# Designing a nanobody against a DUF480 domain-containing protein

The target is a DUF480 domain-containing protein from Enterobacteriaceae, possibly one domain of it: MNQRSLTPLEARVLAVLVEKESTVPDSYPLSANALTAGCNQKTARDPVMDVSEAEVLAAVEELKALH

The starting nanobody, numbered sequentially rather than by an antibody scheme: QVQLQESGGGLVQAGGSLRLSCAASGNTLLISYMGWYRQAPGKERELVASITRSGRTEYADSVKGRFTISRDNAKNTVYLQMNSLKPEDTAVYYCAALIYNPGTTPPLSESDFDYWGQGTQVTVSS

Here is the predicted structure of the unmutated complex.
């Protein structure tokens, strides 16, 4: 399987997971809805994104497939 | 796509200590939980301890106060410090890792863990 650079959404997903794991431990694992909301957060995000839950979950699956 | 390698098992006298290590390699980006299960001869595999990436821990009642799980996220390695060992702690100890899955909820079950090590034998003699 080919190794490659992360897409912007994949990078955002990882950043949100790391952030929320350290700040909201009682709600871990982060739900699909909460992860999507974190990716689309209007503050502390550059760029601001507006992605669907389906796109976020697809990015999670791509991250799982990396070597 | 994740490989888990246990080390640190062995033979120890009752009252002694051992430290187990489990190093994760491969695609570790989405590992969220790591933990230790054990299986004694003739018994079902049981959770010993688990830890999240943020450091939140859970222990089986039978090991509380004696065992400590810890995690070095930079090394993708989990440790199990086992003190005051008893003969009933004799088992094969397996490292396990859970990949982030938005459908998984606590309490975790054995079937939630995606990757397993080959196991390391711990034998506590009286």
């Amino acid at each position: 399987m080919n190794q490659r650079s992360l897409t912007p959404l994949e990078a955002r997903v990882l950043a949100v997971l790391v952030e929320k794991e350290s700040t909201v431990p009682d709600s871990y694992p982060l739900s699909a809805n909460a992860l999507t909301a974190g990716c689309n957060q209007k503050t502390a995000r550059d760029p601001v994104m507006d992605v669907s839950e389906a796109e976020v979950l697809a990015a999670v699956e791509e991250l799982k497939a990396l070597h | 796509q994740v490989q888990l390698q246990e080390s640190g098992g062995g033979l120890v006298q009752a009252g002694g200590s051992l430290r187990l290590s489990c190093a994760a390699s491969g695609n570790t980006l989405l590992i969220s939980y790591m933990g230790w299960y054990r299986q004694a001869p003739g018994k079902e595999r049981e959770l010993v301890a688990s830890i999240t990436r943020s450091g939140r821990t859970e222990y089986a009642d039978s090991v509380k106060g004696r065992f400590t799980i810890s995690r070095d996220n930079a090394k993708n390695t989990v440790y199990l410090q086992m003190n005051s060992l008893k003969p009933e702690d004799t088992a094969v100890y397996y490292c396990a890792a859970l990949i982030y899955n938005p459908g998984t909820t606590p309490p975790l079950s054995e079937s939630d863990f995606d990757y397993w090590g080959q196991g390391t034998q711990v034998t506590v003699s009286s």

All structures and binding outcomes here are predictions, with no experimental measurements behind them.

1. The first mutant is Leu30→Lys + Tyr100→Phe. In the binder's CDR1 loop, Leu30 rests against target Leu14, Leu63 and Lys64. In CDR3, Tyr100 touches target Leu17, Pro29, Leu30, Leu35 and Val60 and hydrogen-bonds to the backbone of target Leu30. When the pair is modeled, the complex is destabilized. No reliable pose emerges, but a charge among leucines or the missing tyrosine hydroxyl could each be responsible.

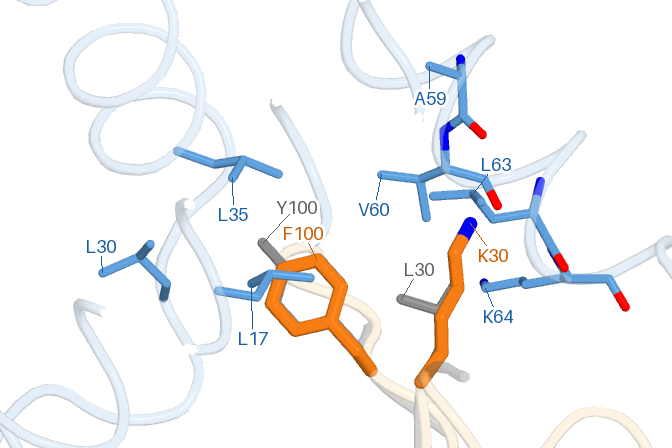
Leu30→Lys + Tyr100→Phe overlaid on the earlier pose near target Leu17, Leu30 and Leu63, with old side chains gray, new ones orange and target residues blue. These views use one predicted model apiece and draw its polar contacts as dashes; some don't hold up in repeat predictions, and the text doesn't count them.

2. Leu30→Asp + Tyr33→Thr changes the same leucine and a CDR1 tyrosine lying against target Tyr28 and Pro29. Compared with the current lead, still the starting design, the pair is predicted to reduce affinity. The new contacts are uncertain, though both substitutions remove nonpolar surface that probably helps packing.

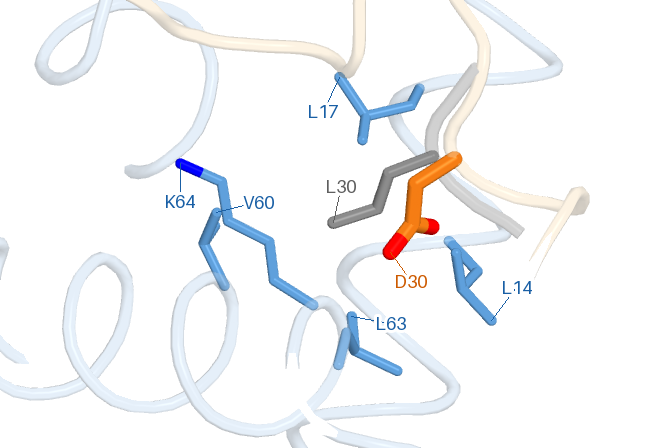
Leu30→Asp overlaid on the earlier pose, with target Leu14, Leu63 and Lys64.

3. In Ser32→Leu + Pro102→Leu, the original CDR1 serine touches target Tyr28, and the CDR3 proline meets target Ser31, Ala32 and Leu57. Predicted binding comes out weaker than for the current lead. The mutant cannot be placed with confidence. Leucine may crowd position 32, or CDR3 may need proline's rigidity.

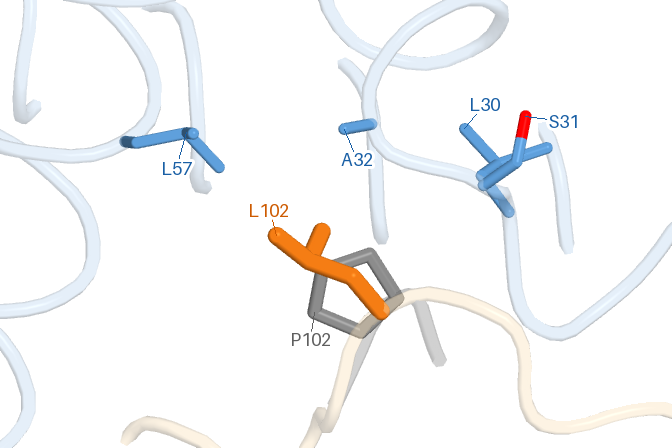
Pro102→Leu beside target Ser31, Ala32 and Leu57.

4. Leu30→Val + Arg53→Gln shortens the side chain facing target Leu14 and Leu63 and replaces a CDR2 arginine salt-bridged to target Glu21. In the model, the complex is destabilized. Its geometry is unresolved, but neutral glutamine cannot keep a salt bridge, and valine may not reach the target's leucines.

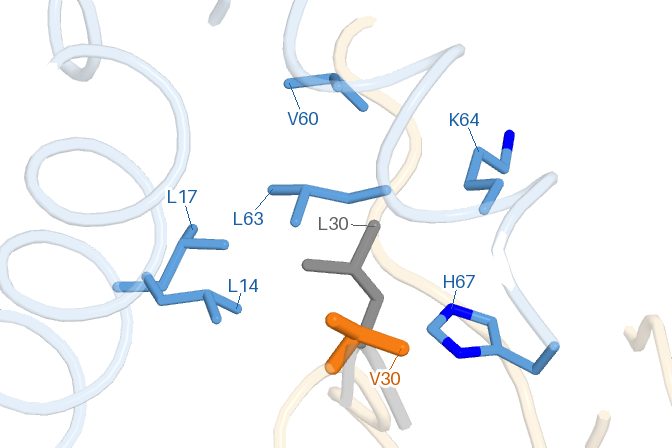
Leu30→Val with target Leu14, Leu63 and Lys64.

5. Leu30→Ile alters only that contact with target Leu14, Leu63 and Lys64. It is predicted to reduce affinity relative to the current lead, and no dependable pose results. Isoleucine matches leucine in size but branches closer to the backbone, so shape seems to matter here as well as hydrophobicity.

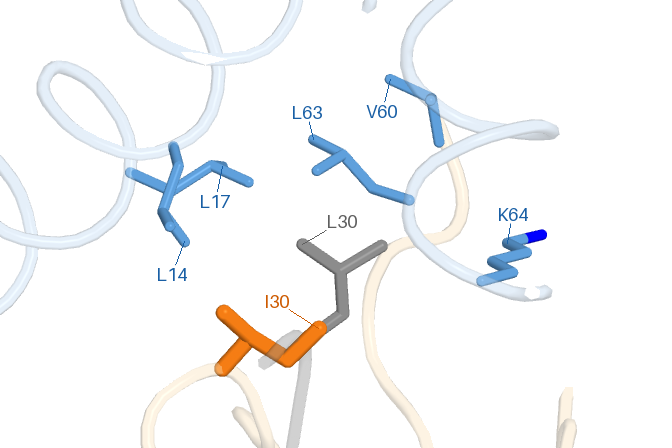
Leu30→Ile with target Leu14, Leu17 and Leu63.

6. Leu30→Trp + Tyr100→Glu enlarges the residue beside target Leu63 and replaces the ring lying among target Leu17, Leu35 and Val60. Computed binding comes out weaker than for the current lead. There is no trustworthy structure to inspect, although burying glutamate in a nonpolar patch would probably be costly whatever the tryptophan does.

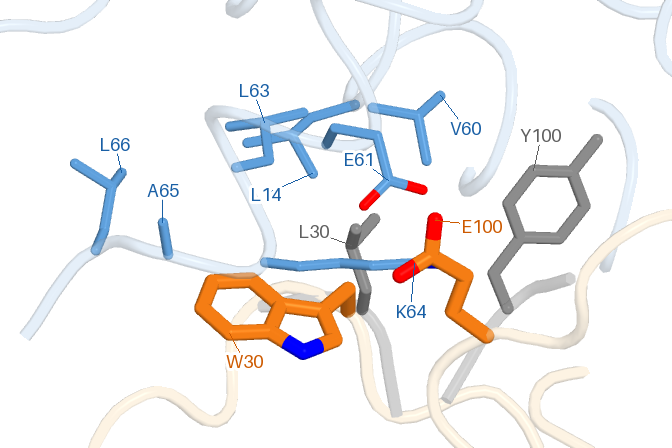
Leu30→Trp + Tyr100→Glu overlaid on the earlier pose, with target Val60, Leu63 and Lys64.

7. Leu30→Trp + Ser54→Pro combines the same enlargement with a change in CDR2, where Ser54 touches target Glu21 and hydrogen-bonds to its backbone. When these are modeled, the complex is stabilized, and this mutant becomes the current lead. Trp30 contacts target Leu17, Leu63 and Lys64, while Pro54 lies against target Glu21, Pro25 and Tyr28. The nanobody shifts, bringing its Thr52 and Arg53 onto target Tyr28 and its Leu29 onto target His67, while its Asn27 loses hydrogen bonds to the target backbone. Broader packing plausibly outweighs the lost bonds, but neither substitution can be credited alone.

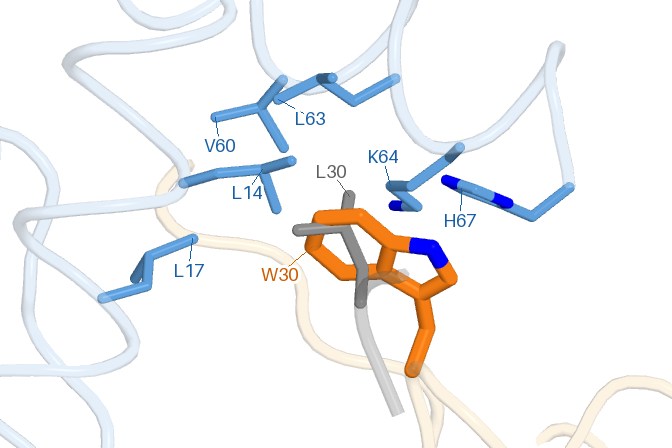
Leu30→Trp with target Leu17, Leu63 and Lys64.

8. Next comes Asn27→Glu + Gly103→Ser. The CDR1 asparagine now rests on target His67, and the CDR3 glycine grazes target Leu57. The pair is predicted to enhance affinity over the current lead and is carried forward. Glu27 keeps the His67 contact and adds a hydrogen bond, while binder Leu29 loses touch with that histidine. Ser103 remains marginal, so the new bond is the likelier explanation, though it is not tested separately.

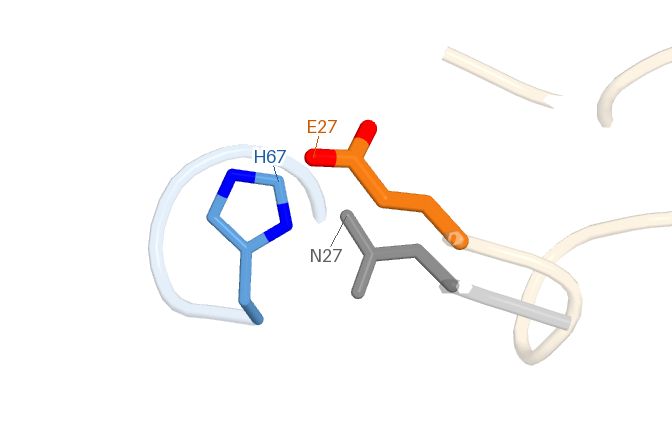
Asn27→Glu beside target His67.

9. Tyr33→Ile replaces a ring that now sits against target Pro29. Predicted binding comes out weaker than for the current lead. Isoleucine still touches that proline, so the contacts do not explain the loss. A flat aromatic face may simply fit it better.

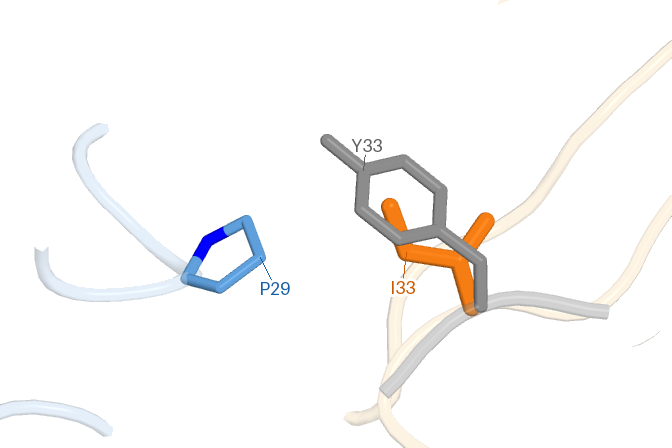
Tyr33→Ile beside target Pro29.

10. Trp30→Tyr + Ser32→Arg alters the binder's contacts with target Leu17, Leu63 and Lys64 and with target Tyr28, respectively. The modeled complex is greatly destabilized relative to the current lead, and no convincing pose is found. Tyrosine may cover too little surface, or arginine may be too bulky for position 32, as leucine may be in mutant 3.

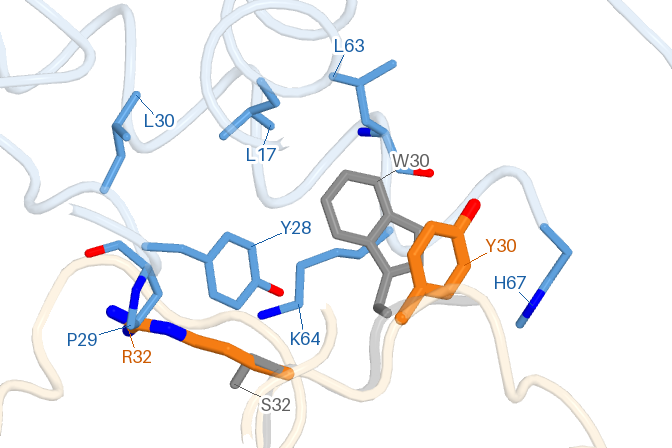
Trp30→Tyr + Ser32→Arg overlaid on the earlier pose, with target Leu17, Tyr28 and Leu63.

11. Glu27→Asn + Trp30→Leu restores two starting residues in place of the glutamate bonded to target His67 and the ring against target Leu17, Leu63 and Lys64. This is predicted to reduce affinity compared with the current lead. The pose moves, and Asn27 regains hydrogen bonds to the backbone of target Leu63, Lys64 and Leu66. However, binder Leu30 misses target Leu17, and binder Arg53 and Pro54 leave target Tyr28 and Pro25, respectively. The recovered bonds and some added CDR3 packing apparently do not compensate.

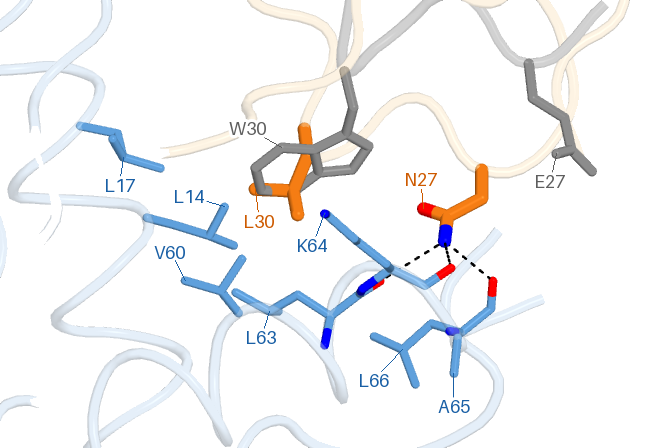
Glu27→Asn + Trp30→Leu with target Leu17, Leu63, Lys64 and Leu66.

12. Leu29→Phe + Ser109→Lys changes a CDR1 and a CDR3 residue, neither in consistent contact with the target. Computed binding comes out stronger than for the current lead, and both substitutions are kept. Phe29 reaches Leu14 and Val18 on a target helix, and binder Ser32 picks up target Pro29. Lys109 finds no lasting partner, which suggests, without proving, that the gain comes from the ring covering nonpolar surface.

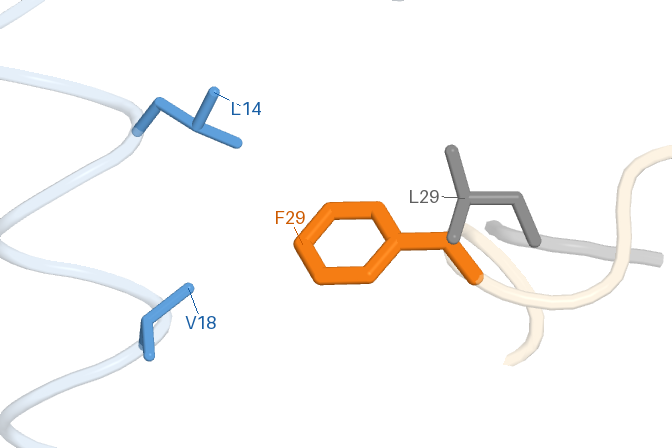
Leu29→Phe with target Leu14 and Val18.

13. Glu27→Arg + Ile31→Val reverses the charge beside target His67 and trims a CDR1 residue that only brushes target Tyr28. The pair is predicted to roughly preserve affinity, and the current lead stays. Arg27 lies against His67 and hydrogen-bonds to its backbone, while Val31 remains peripheral. A negative charge at position 27 therefore seems dispensable.

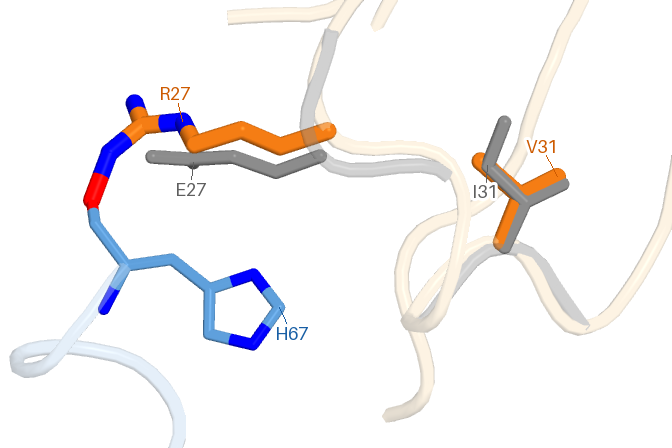
Glu27→Arg + Ile31→Val with target His67.

14. Glu27→Asn + Pro54→Ala changes the partner of target His67 and the proline against target Glu21, Pro25 and Tyr28. Predicted binding comes out weaker than for the current lead. Asn27 still hydrogen-bonds to His67, and binder Thr52 gains target Pro29, but Ala54 no longer touches Glu21. The cost could lie in losing proline's packing and rigidity or in shortening residue 27.

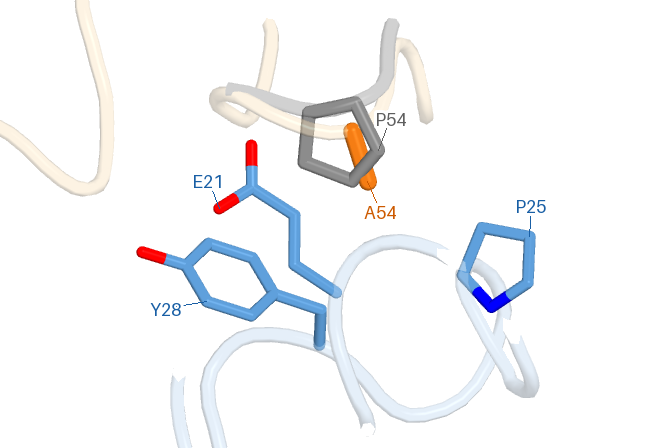
Pro54→Ala with target Glu21, Pro25 and Tyr28.

15. Tyr100→Lys replaces the ring among target Leu17, Pro29, Leu30 and Val60. This tyrosine also hydrogen-bonds to the backbone of target Leu30 and, through its own backbone, to target Lys64. When the substitution is modeled, the complex is severely destabilized compared with the current lead. No reliable pose remains. Lysine probably fails to replace the ring's packing while bringing a charge into hydrophobic surroundings.

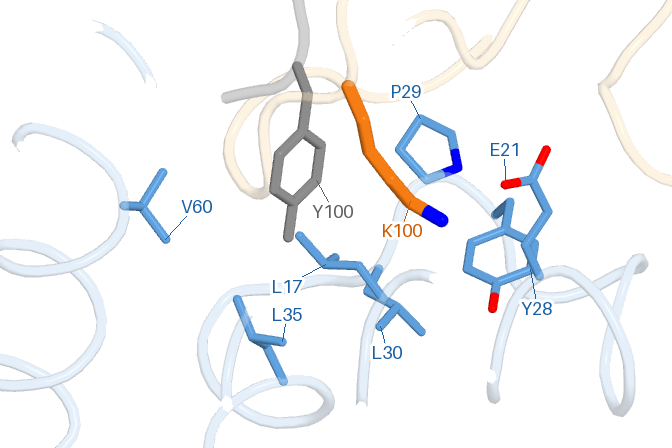
Tyr100→Lys with target Leu17, Pro29, Leu30 and Val60.

16. Pro106→Tyr changes a CDR3 proline that no longer contacts the target consistently. It is predicted to enhance affinity over the current lead and is kept. Tyr106 only skims target Pro29, so direct contacts hardly explain the gain, and an effect on loop shape is possible.

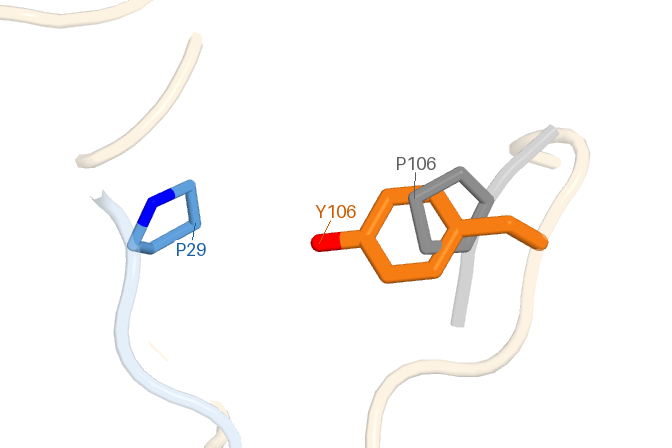
Pro106→Tyr near target Pro29.

The best design is mutant 16, predicted to bind far better than the start and with a confidently modeled interface. It carries Asn27→Glu + Leu29→Phe + Leu30→Trp + Ser54→Pro + Gly103→Ser + Pro106→Tyr + Ser109→Lys.

Its sequence: QVQLQESGGGLVQAGGSLRLSCAASGETFWISYMGWYRQAPGKERELVASITRPGRTEYADSVKGRFTISRDNAKNTVYLQMNSLKPEDTAVYYCAALIYNPSTTYPLKESDFDYWGQGTQVTVSS

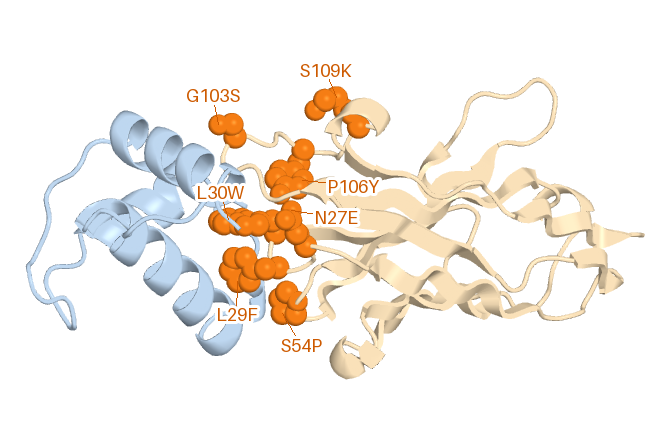
The whole final complex, with the target pale blue, the binder pale orange and side chains that differ from the start as orange spheres.

For this target, the predictions favor aromatic rings over its nonpolar surface: binder Phe29 on target Leu14 and Val18, Trp30 on target Leu17 and Leu63, and Tyr33 on target Pro29. The strongest case is for binder Tyr100, which combines broad packing with a hydrogen bond to the target backbone. Support for Phe29 and Trp30 comes only from paired substitutions.

Around these rings, the favored binder has a small residue at 32, Arg53 paired with target Glu21, prolines at 54 and 102, and a long hydrogen-bonding side chain of either charge at 27. Tyrosine is preferred at 106 for unclear reasons. Binder Arg56, never varied, hydrogen-bonds to the backbone of target Asp26 and Tyr28 in the final model. The predictions argue against isoleucine at 30 or 33 and lysine at 100. Less directly, they also disfavor small or charged residues at 30, bulk at 32, and phenylalanine or glutamate at 100.